# Minibinder mutations against a poly(hydroxyalkanoate) granule-associated protein

Target sequence: MAARFTKLQNAIGKGLKDMAVKAAIEQIDYWDEQLKGVEVSGTKGIVTDLHSLKAKLQASEPDGEAVKKLLDDLGAKTARLAGRVDDEKLGATLKDVGEGLEKSA

Starting binder sequence: SLEELREEIEELNEEVEEEVEEFPGVSPIAKIALLIISIAMPVMGVLYQNASEKEKKKIKKILKKLMKKMKEVLKEVKEAKKRN

A model of the two together, with the target as the first chain:
Amino acid sequence: MAARFTKLQNAIGKGLKDMAVKAAIEQIDYWDEQLKGVEVSGTKGIVTDLHSLKAKLQASEPDGEAVKKLLDDLGAKTARLAGRVDDEKLGATLKDVGEGLEKSA
Amino acid sequence: SLEELREEIEELNEEVEEEVEEFPGVSPIAKIALLIISIAMPVMGVLYQNASEKEKKKIKKILKKLMKKMKEVLKEVKEAKKRN
């Protein structure tokens, strides 16, 4: 009984490890679809960064520095966009996250 | 605990997707910001898997900070829904 649950939990854990890249790609694809037709200034640059990020993650040996740089660039773009959010409290919160992501470099 | 961290990331991202879909009036700019944040967490998870043990500690700290900030963002999104 307990041994069967442990074996199942191990299989789920391995699945989650194998899915880390898959989960990241799925998020990128989901939001790439959500950005179709969006006419916000700066969106094109973000889409370009997302496509680059996807390509880096799909490499047989992901370049951690390149991925980190893309996240930093996206963080900077997030902070700039957050300043244009009409809701001041939401904008301030998003700006803080964007600056935090950029700073992690 | 890596498995637990990944499960928390997936749960947070599912909640972000639900809040965005339930709040179509959220500005396009805010949607883009939420997108970037929701992607950062699983991407840091990929970096974690490929990192040395020293870098894993650093990435884990960053992930925990991002998760805390994402919870704050979700709270602000819910409050913004009330203001709009």
């Amino acid at each position: 009984m307990a041994a069967r649950f442990t074996k199942l939990q191990n299989a789920i854990g391995k699945g989650l490890k194998d899915m880390a890249v898959k989960a990241a790609i799925e998020q990128i694809d989901y939001w790439d679809e959500q950005l179709k037709g969006v006419e916000v200034s700066g969106t094109k640059g973000i889409v370009t960064d997302l496509h680059s990020l996807k390509a880096k993650l799909q490499a047989s040996e992901p370049d951690g520095e390149a991925v980190k740089k893309l996240l930093d660039d996206l963080g900077a773009k997030t902070a700039r966009l957050a300043g244009r959010v009409d809701d001041e409290k939401l904008g301030a919160t998003l700006k803080d996250v964007g600056e935090g992501l950029e700073k992690s470099a | 605990s890596l498995e637990e961290l990944r499960e928390e990331i997936e749960e947070l991202n599912e909640e972000v997707e639900e809040e965005v879909e339930e709040f179509p009036g959220v500005s396009p700019i805010a949607k883009i910001a939420l997108l970037i944040i929701s992607i950062a967490m699983p991407v840091m998870g990929v970096l974690y898997q490929n990192a040395s043990e020293k870098e894993k500690k650093k990435i884990k700290k960053i992930l925990k900070k991002l998760m805390k900030k994402m919870k704050e963002v979700l709270k602000e999104v819910k409050e913004a829904k009330k203001r709009n």

All structures and outcomes here come from computed predictions of the interface, not from measurements of binding.

## Candidate 1: E21L

E21L, in the binder's first helix, has a negative predicted effect relative to the starting design. The glutamate hydrogen bonds to target Y30, which a leucine side chain cannot do. That loss may matter, but the mutant cannot be placed reliably on the target, so its contacts are unknown.

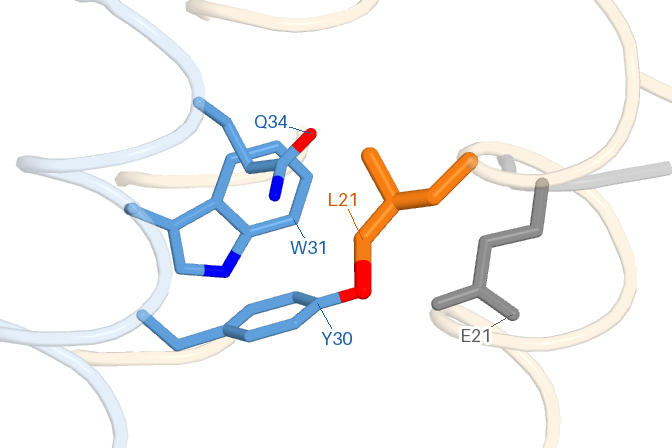
E21L beside target Y30, W31 and Q34, with the old side chain gray, the new one orange and target residues blue. Each close-up shows one of several predicted models, with close polar atoms joined by dashes; the text follows the consensus of the predictions, so the two can differ.

## Candidate 2: K69P

For K69P, in helix 3, the predicted effect is negative, and the starting design stays. The lysine forms a salt bridge with target D96 and rests against V97. The mutant's binding position is uncertain; proline, which lacks a backbone NH, probably disturbs the helix.

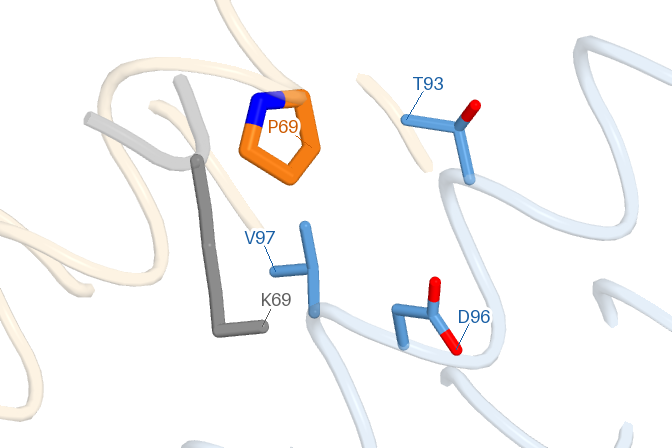
K69P with target T93, D96 and V97.

## Candidate 3: Q49M

Q49M, in helix 2, has a strongly positive predicted effect and gives the best design so far. Glutamine touches target K17 and hydrogen bonds to its backbone. Methionine gives up that bond but lies against both L16 and K17, suggesting that this patch prefers a flexible, nonpolar partner. Elsewhere, binder K58 gains a hydrogen bond to the backbone of target K103.

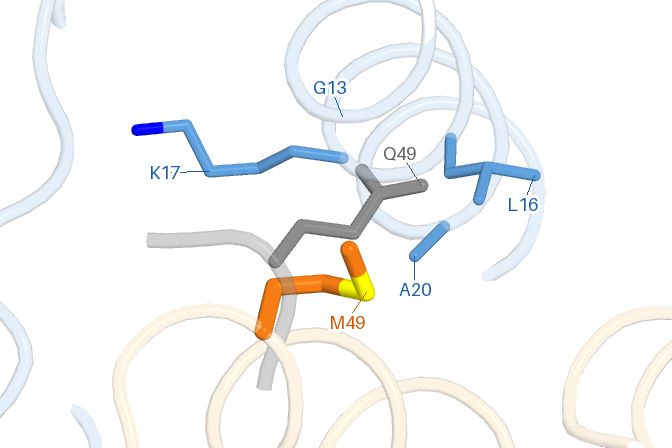
Q49M with target G13, L16, K17 and A20.

## Candidate 4: S38Y and I39Y

Together, S38Y and I39Y in helix 2 have a strongly negative predicted effect. In the best design so far, S38 touches target W31, while I39 nestles among target Q27, I28, W31 and L50. No dependable complex emerges for the mutant. The tyrosines may be too bulky, though neither can be blamed individually.

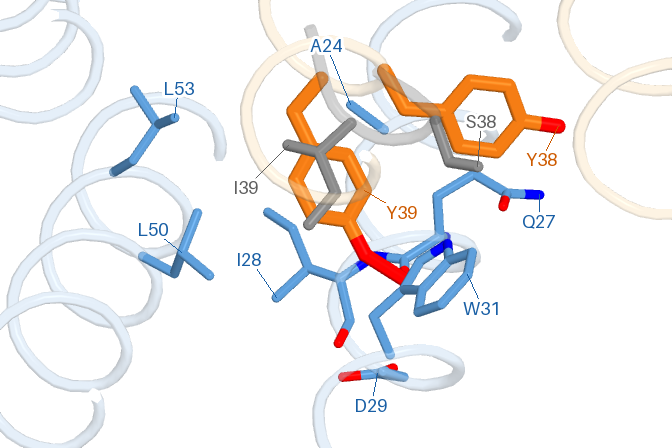
S38Y and I39Y with target Q27, I28, W31 and L50.

## Candidate 5: P42L

The predicted effect of P42L, in helix 2, is strongly negative. Proline sits against target A23 and A24. Leucine keeps these neighbors and reaches Q27, but binder N13 and E17 lose their contacts with that glutamine. Although proline usually suits helices poorly, its compact ring or its influence on the backbone may help the fit here.

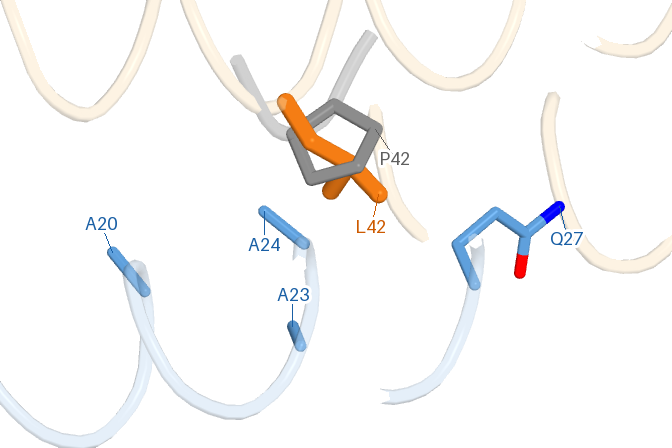
P42L with target A20, A23, A24 and Q27.

## Candidate 6: I29V and G45V

I29V and G45V, both in helix 2, have an essentially neutral predicted effect and are not kept. The shorter residue 29 retains target V85 and L90 but loses V40. Residue 45 only grazes target A20, whether glycine or valine.

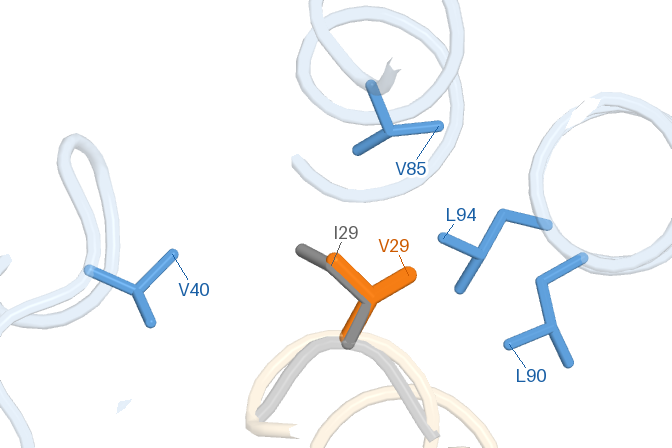
I29V with target V40, V85, L90 and L94.

## Candidate 7: L35I and I39M

Pairing L35I with I39M in helix 2 produces a large negative predicted effect. Binder residue 35 still meets target W31 and L35 but loses L50, while M39 keeps the partners of I39. Altered side-chain branching may spoil the fit, but the two contributions cannot be separated.

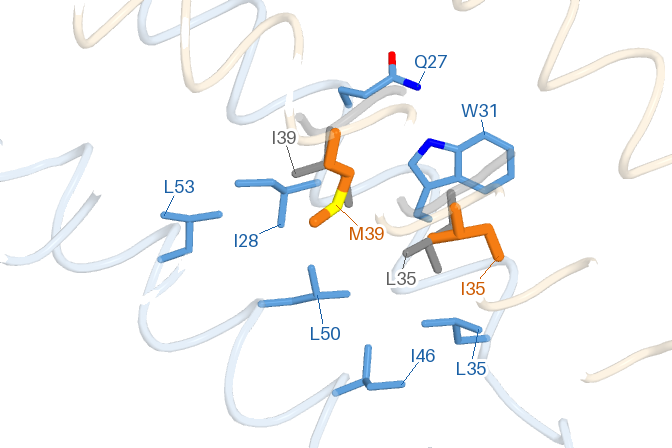
Binder L35I and I39M with target Q27, W31, L35 and L50.

## Candidate 8: K69N

With K69N, in helix 3, the predicted effect is neutral, and lysine stays. Asparagine still touches target T93 and V97, and a hydrogen bond replaces the salt bridge to D96. An uncharged polar partner appears sufficient for this aspartate.

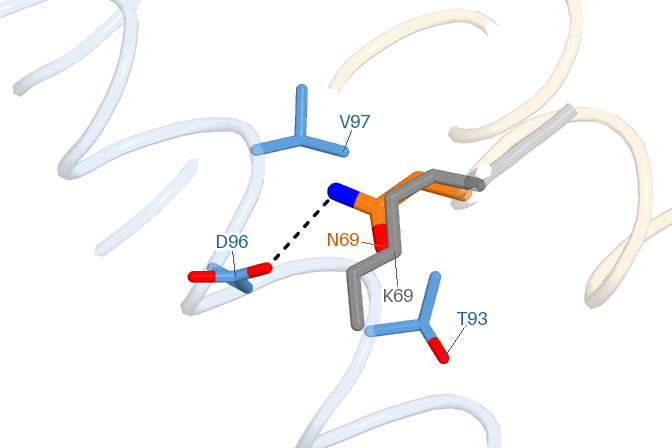
K69N with target T93, D96 and V97.

## Candidate 9: L2A and N50M

L2A in helix 1 and N50M in helix 2 have a positive predicted effect, and both join Q49M in the best design so far. Residue 2 makes no lasting target contact in either form. N50 only brushes target K17, whereas methionine settles against G64, where the absence of a side chain allows close approach. This makes N50M the likelier contributor, though it is not tested alone.

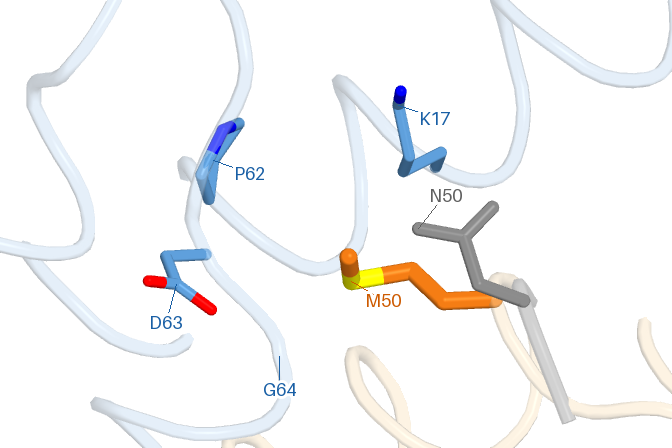
N50M with target K17, P62, D63 and G64.

## Candidate 10: K69N

On the updated design, K69N again has a neutral predicted effect and is not retained. The helix 3 salt bridge to target D96 becomes a hydrogen bond, contact with V97 persists, and T93 comes within reach. The positive charge again looks dispensable.

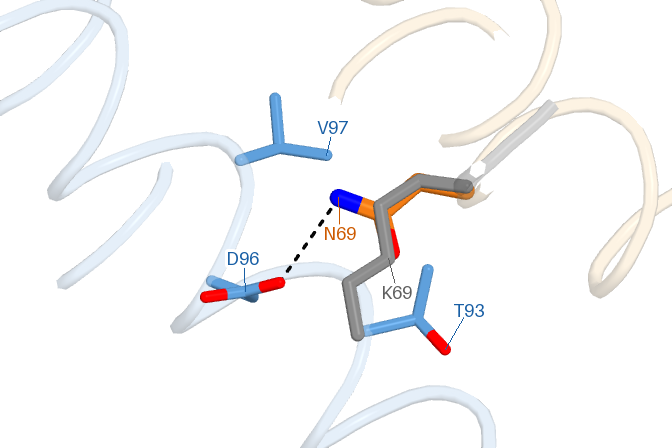
K69N beside target T93, D96 and V97.

## Candidate 11: L35A

The predicted effect of L35A, in helix 2, is positive, and the mutation is carried forward. Alanine keeps contact with target W31 and L35 while losing L50. Nearby, binder K31 gains a hydrogen bond to the backbone of target Q34, and binder I32 trades target T43 for V38 and L81. A smaller side chain may let this stretch of helix seat better.

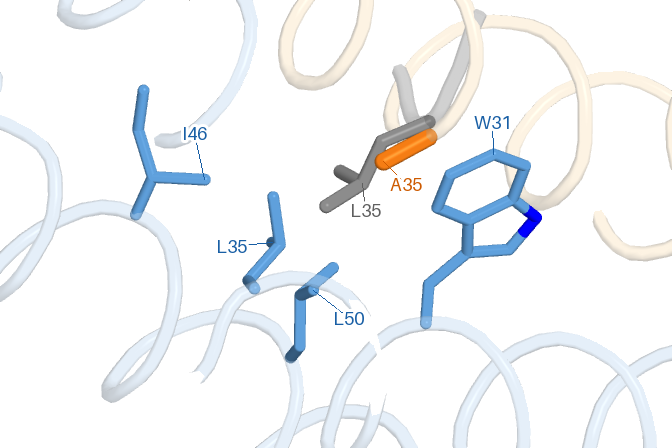
Binder L35A with target W31, L35, I46 and L50.

## Candidate 12: A35S

At the same position, A35S has a negative predicted effect. Serine touches target W31 but no longer target L35, and the hydrogen bond from binder K31 disappears. Small size alone seems insufficient: a hydroxyl probably suits these nonpolar surroundings less well than alanine's methyl group.

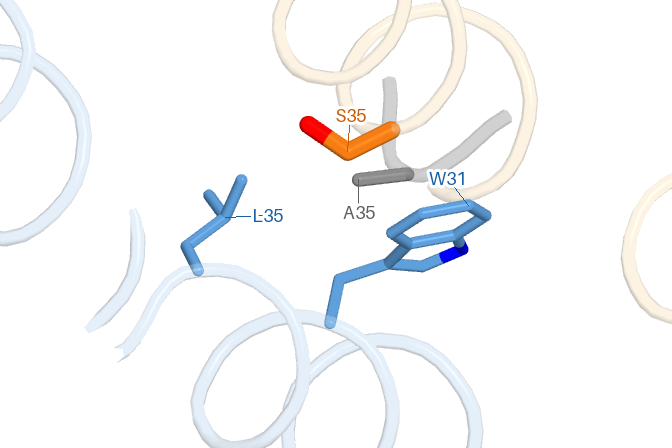
A35S with target W31 and L35.

## Candidate 13: R6E

R6E reverses a charge in helix 1 with a neutral predicted effect, so arginine remains. Arginine leans on target M19, and glutamate on A20. Neither forms a salt bridge with the target, which may explain the tolerance.

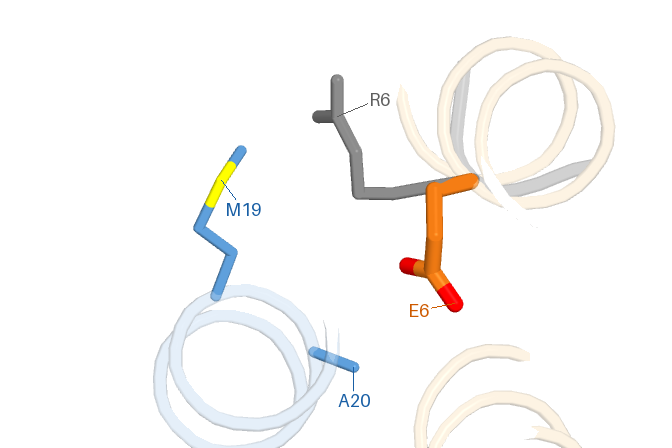
R6E with target M19 and A20.

## Candidate 14: A2M and I62N

For A2M in helix 1 combined with I62N in helix 3, the predicted effect is negative. Residue 2 still has no stable target partner, and residue 62 meets target S104 before and after, so their contacts do not explain the result. Elsewhere, binder R6 loses target M19 and binder K31 loses its bond to target Q34.

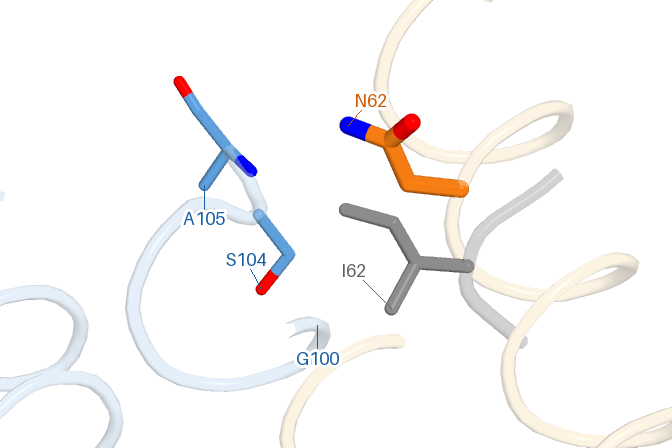
I62N with target G100, S104 and A105.

## Candidate 15: L66D

L66D, in helix 3, has a strongly negative predicted effect. Leucine fits against target V97 and L101, whereas aspartate scarcely reaches L101. The likely cost is lost hydrophobic contact, together with a charge placed where it is hard to keep hydrated.

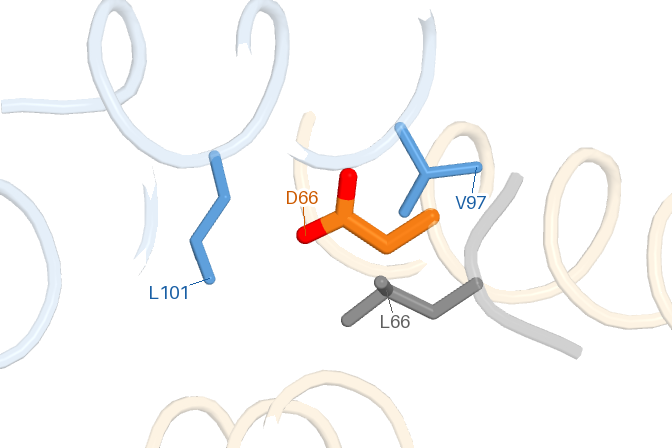
L66D with target V97 and L101.

## Candidate 16: I36N and E76I

Combining I36N in helix 2 with E76I in helix 3 gives a negative predicted effect. I36 lies against target I46 and T78; asparagine hydrogen bonds to T78 but loses I46. At binder position 76, isoleucine touches target K89 and L90 but forfeits glutamate's salt bridge to K89. Either trade could be responsible.

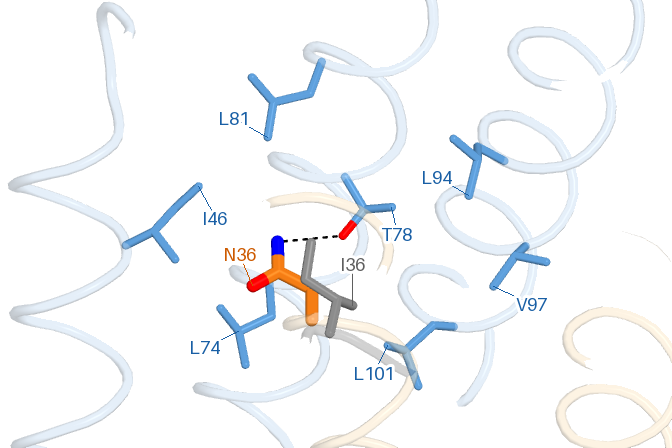
I36N with target I46, L74, T78 and L81.

## Candidate 17: A35I and I36S

A35I and I36S, neighbors in helix 2, together have a negative predicted effect. Like alanine, I35 meets target W31 and L35, while S36 keeps target I46 and hydrogen bonds to T78. Binder I29, however, shifts from target V40, V85 and L90 to L81 and R84. Extra bulk at 35 or reduced nonpolar surface at 36 may alter how the helix sits.

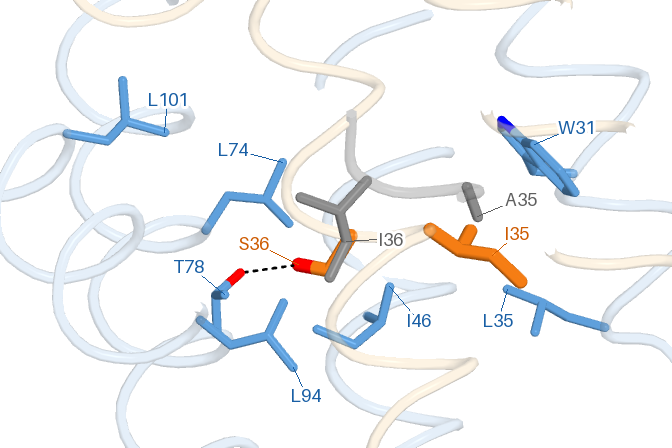
A35I and I36S with target W31, L35, I46 and T78.

## The design with L2A, L35A, Q49M and N50M

Candidate 11 is the best overall, with a strongly positive predicted effect relative to the start.

Its sequence: SAEELREEIEELNEEVEEEVEEFPGVSPIAKIALAIISIAMPVMGVLYMMASEKEKKKIKKILKKLMKKMKEVLKEVKEAKKRN

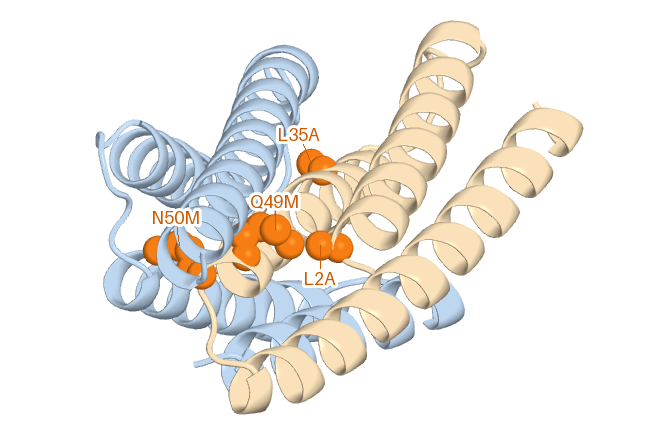
The whole complex, with the target pale blue, the binder pale orange and the side chains changed by L2A, L35A, Q49M and N50M as orange spheres.

## What this target wants from a binder

The predictions favor a largely nonpolar helix 2 as the center of the interface. Binder I29, I32, I36, I39, V43 and V46 cover a hydrophobic surface that includes target W31, V40, I46, L50 and L53. Methionine at binder position 49 has the clearest support, while methionine at 50 is supported only alongside L2A. Compact residues matter too: alanine is preferred over leucine or serine at 35, and proline over leucine at 42.

On helix 3, the predictions favor hydrophobic L66 against target V97 and L101, and accept either lysine or asparagine at 69 opposite target D96.

They disfavor aspartate at binder position 66, proline at 69 and leucine at 21. Paired mutations also suggest, less certainly, avoiding tyrosines at 38 and 39 and small polar residues at 36 and 62, even where a new hydrogen bond forms.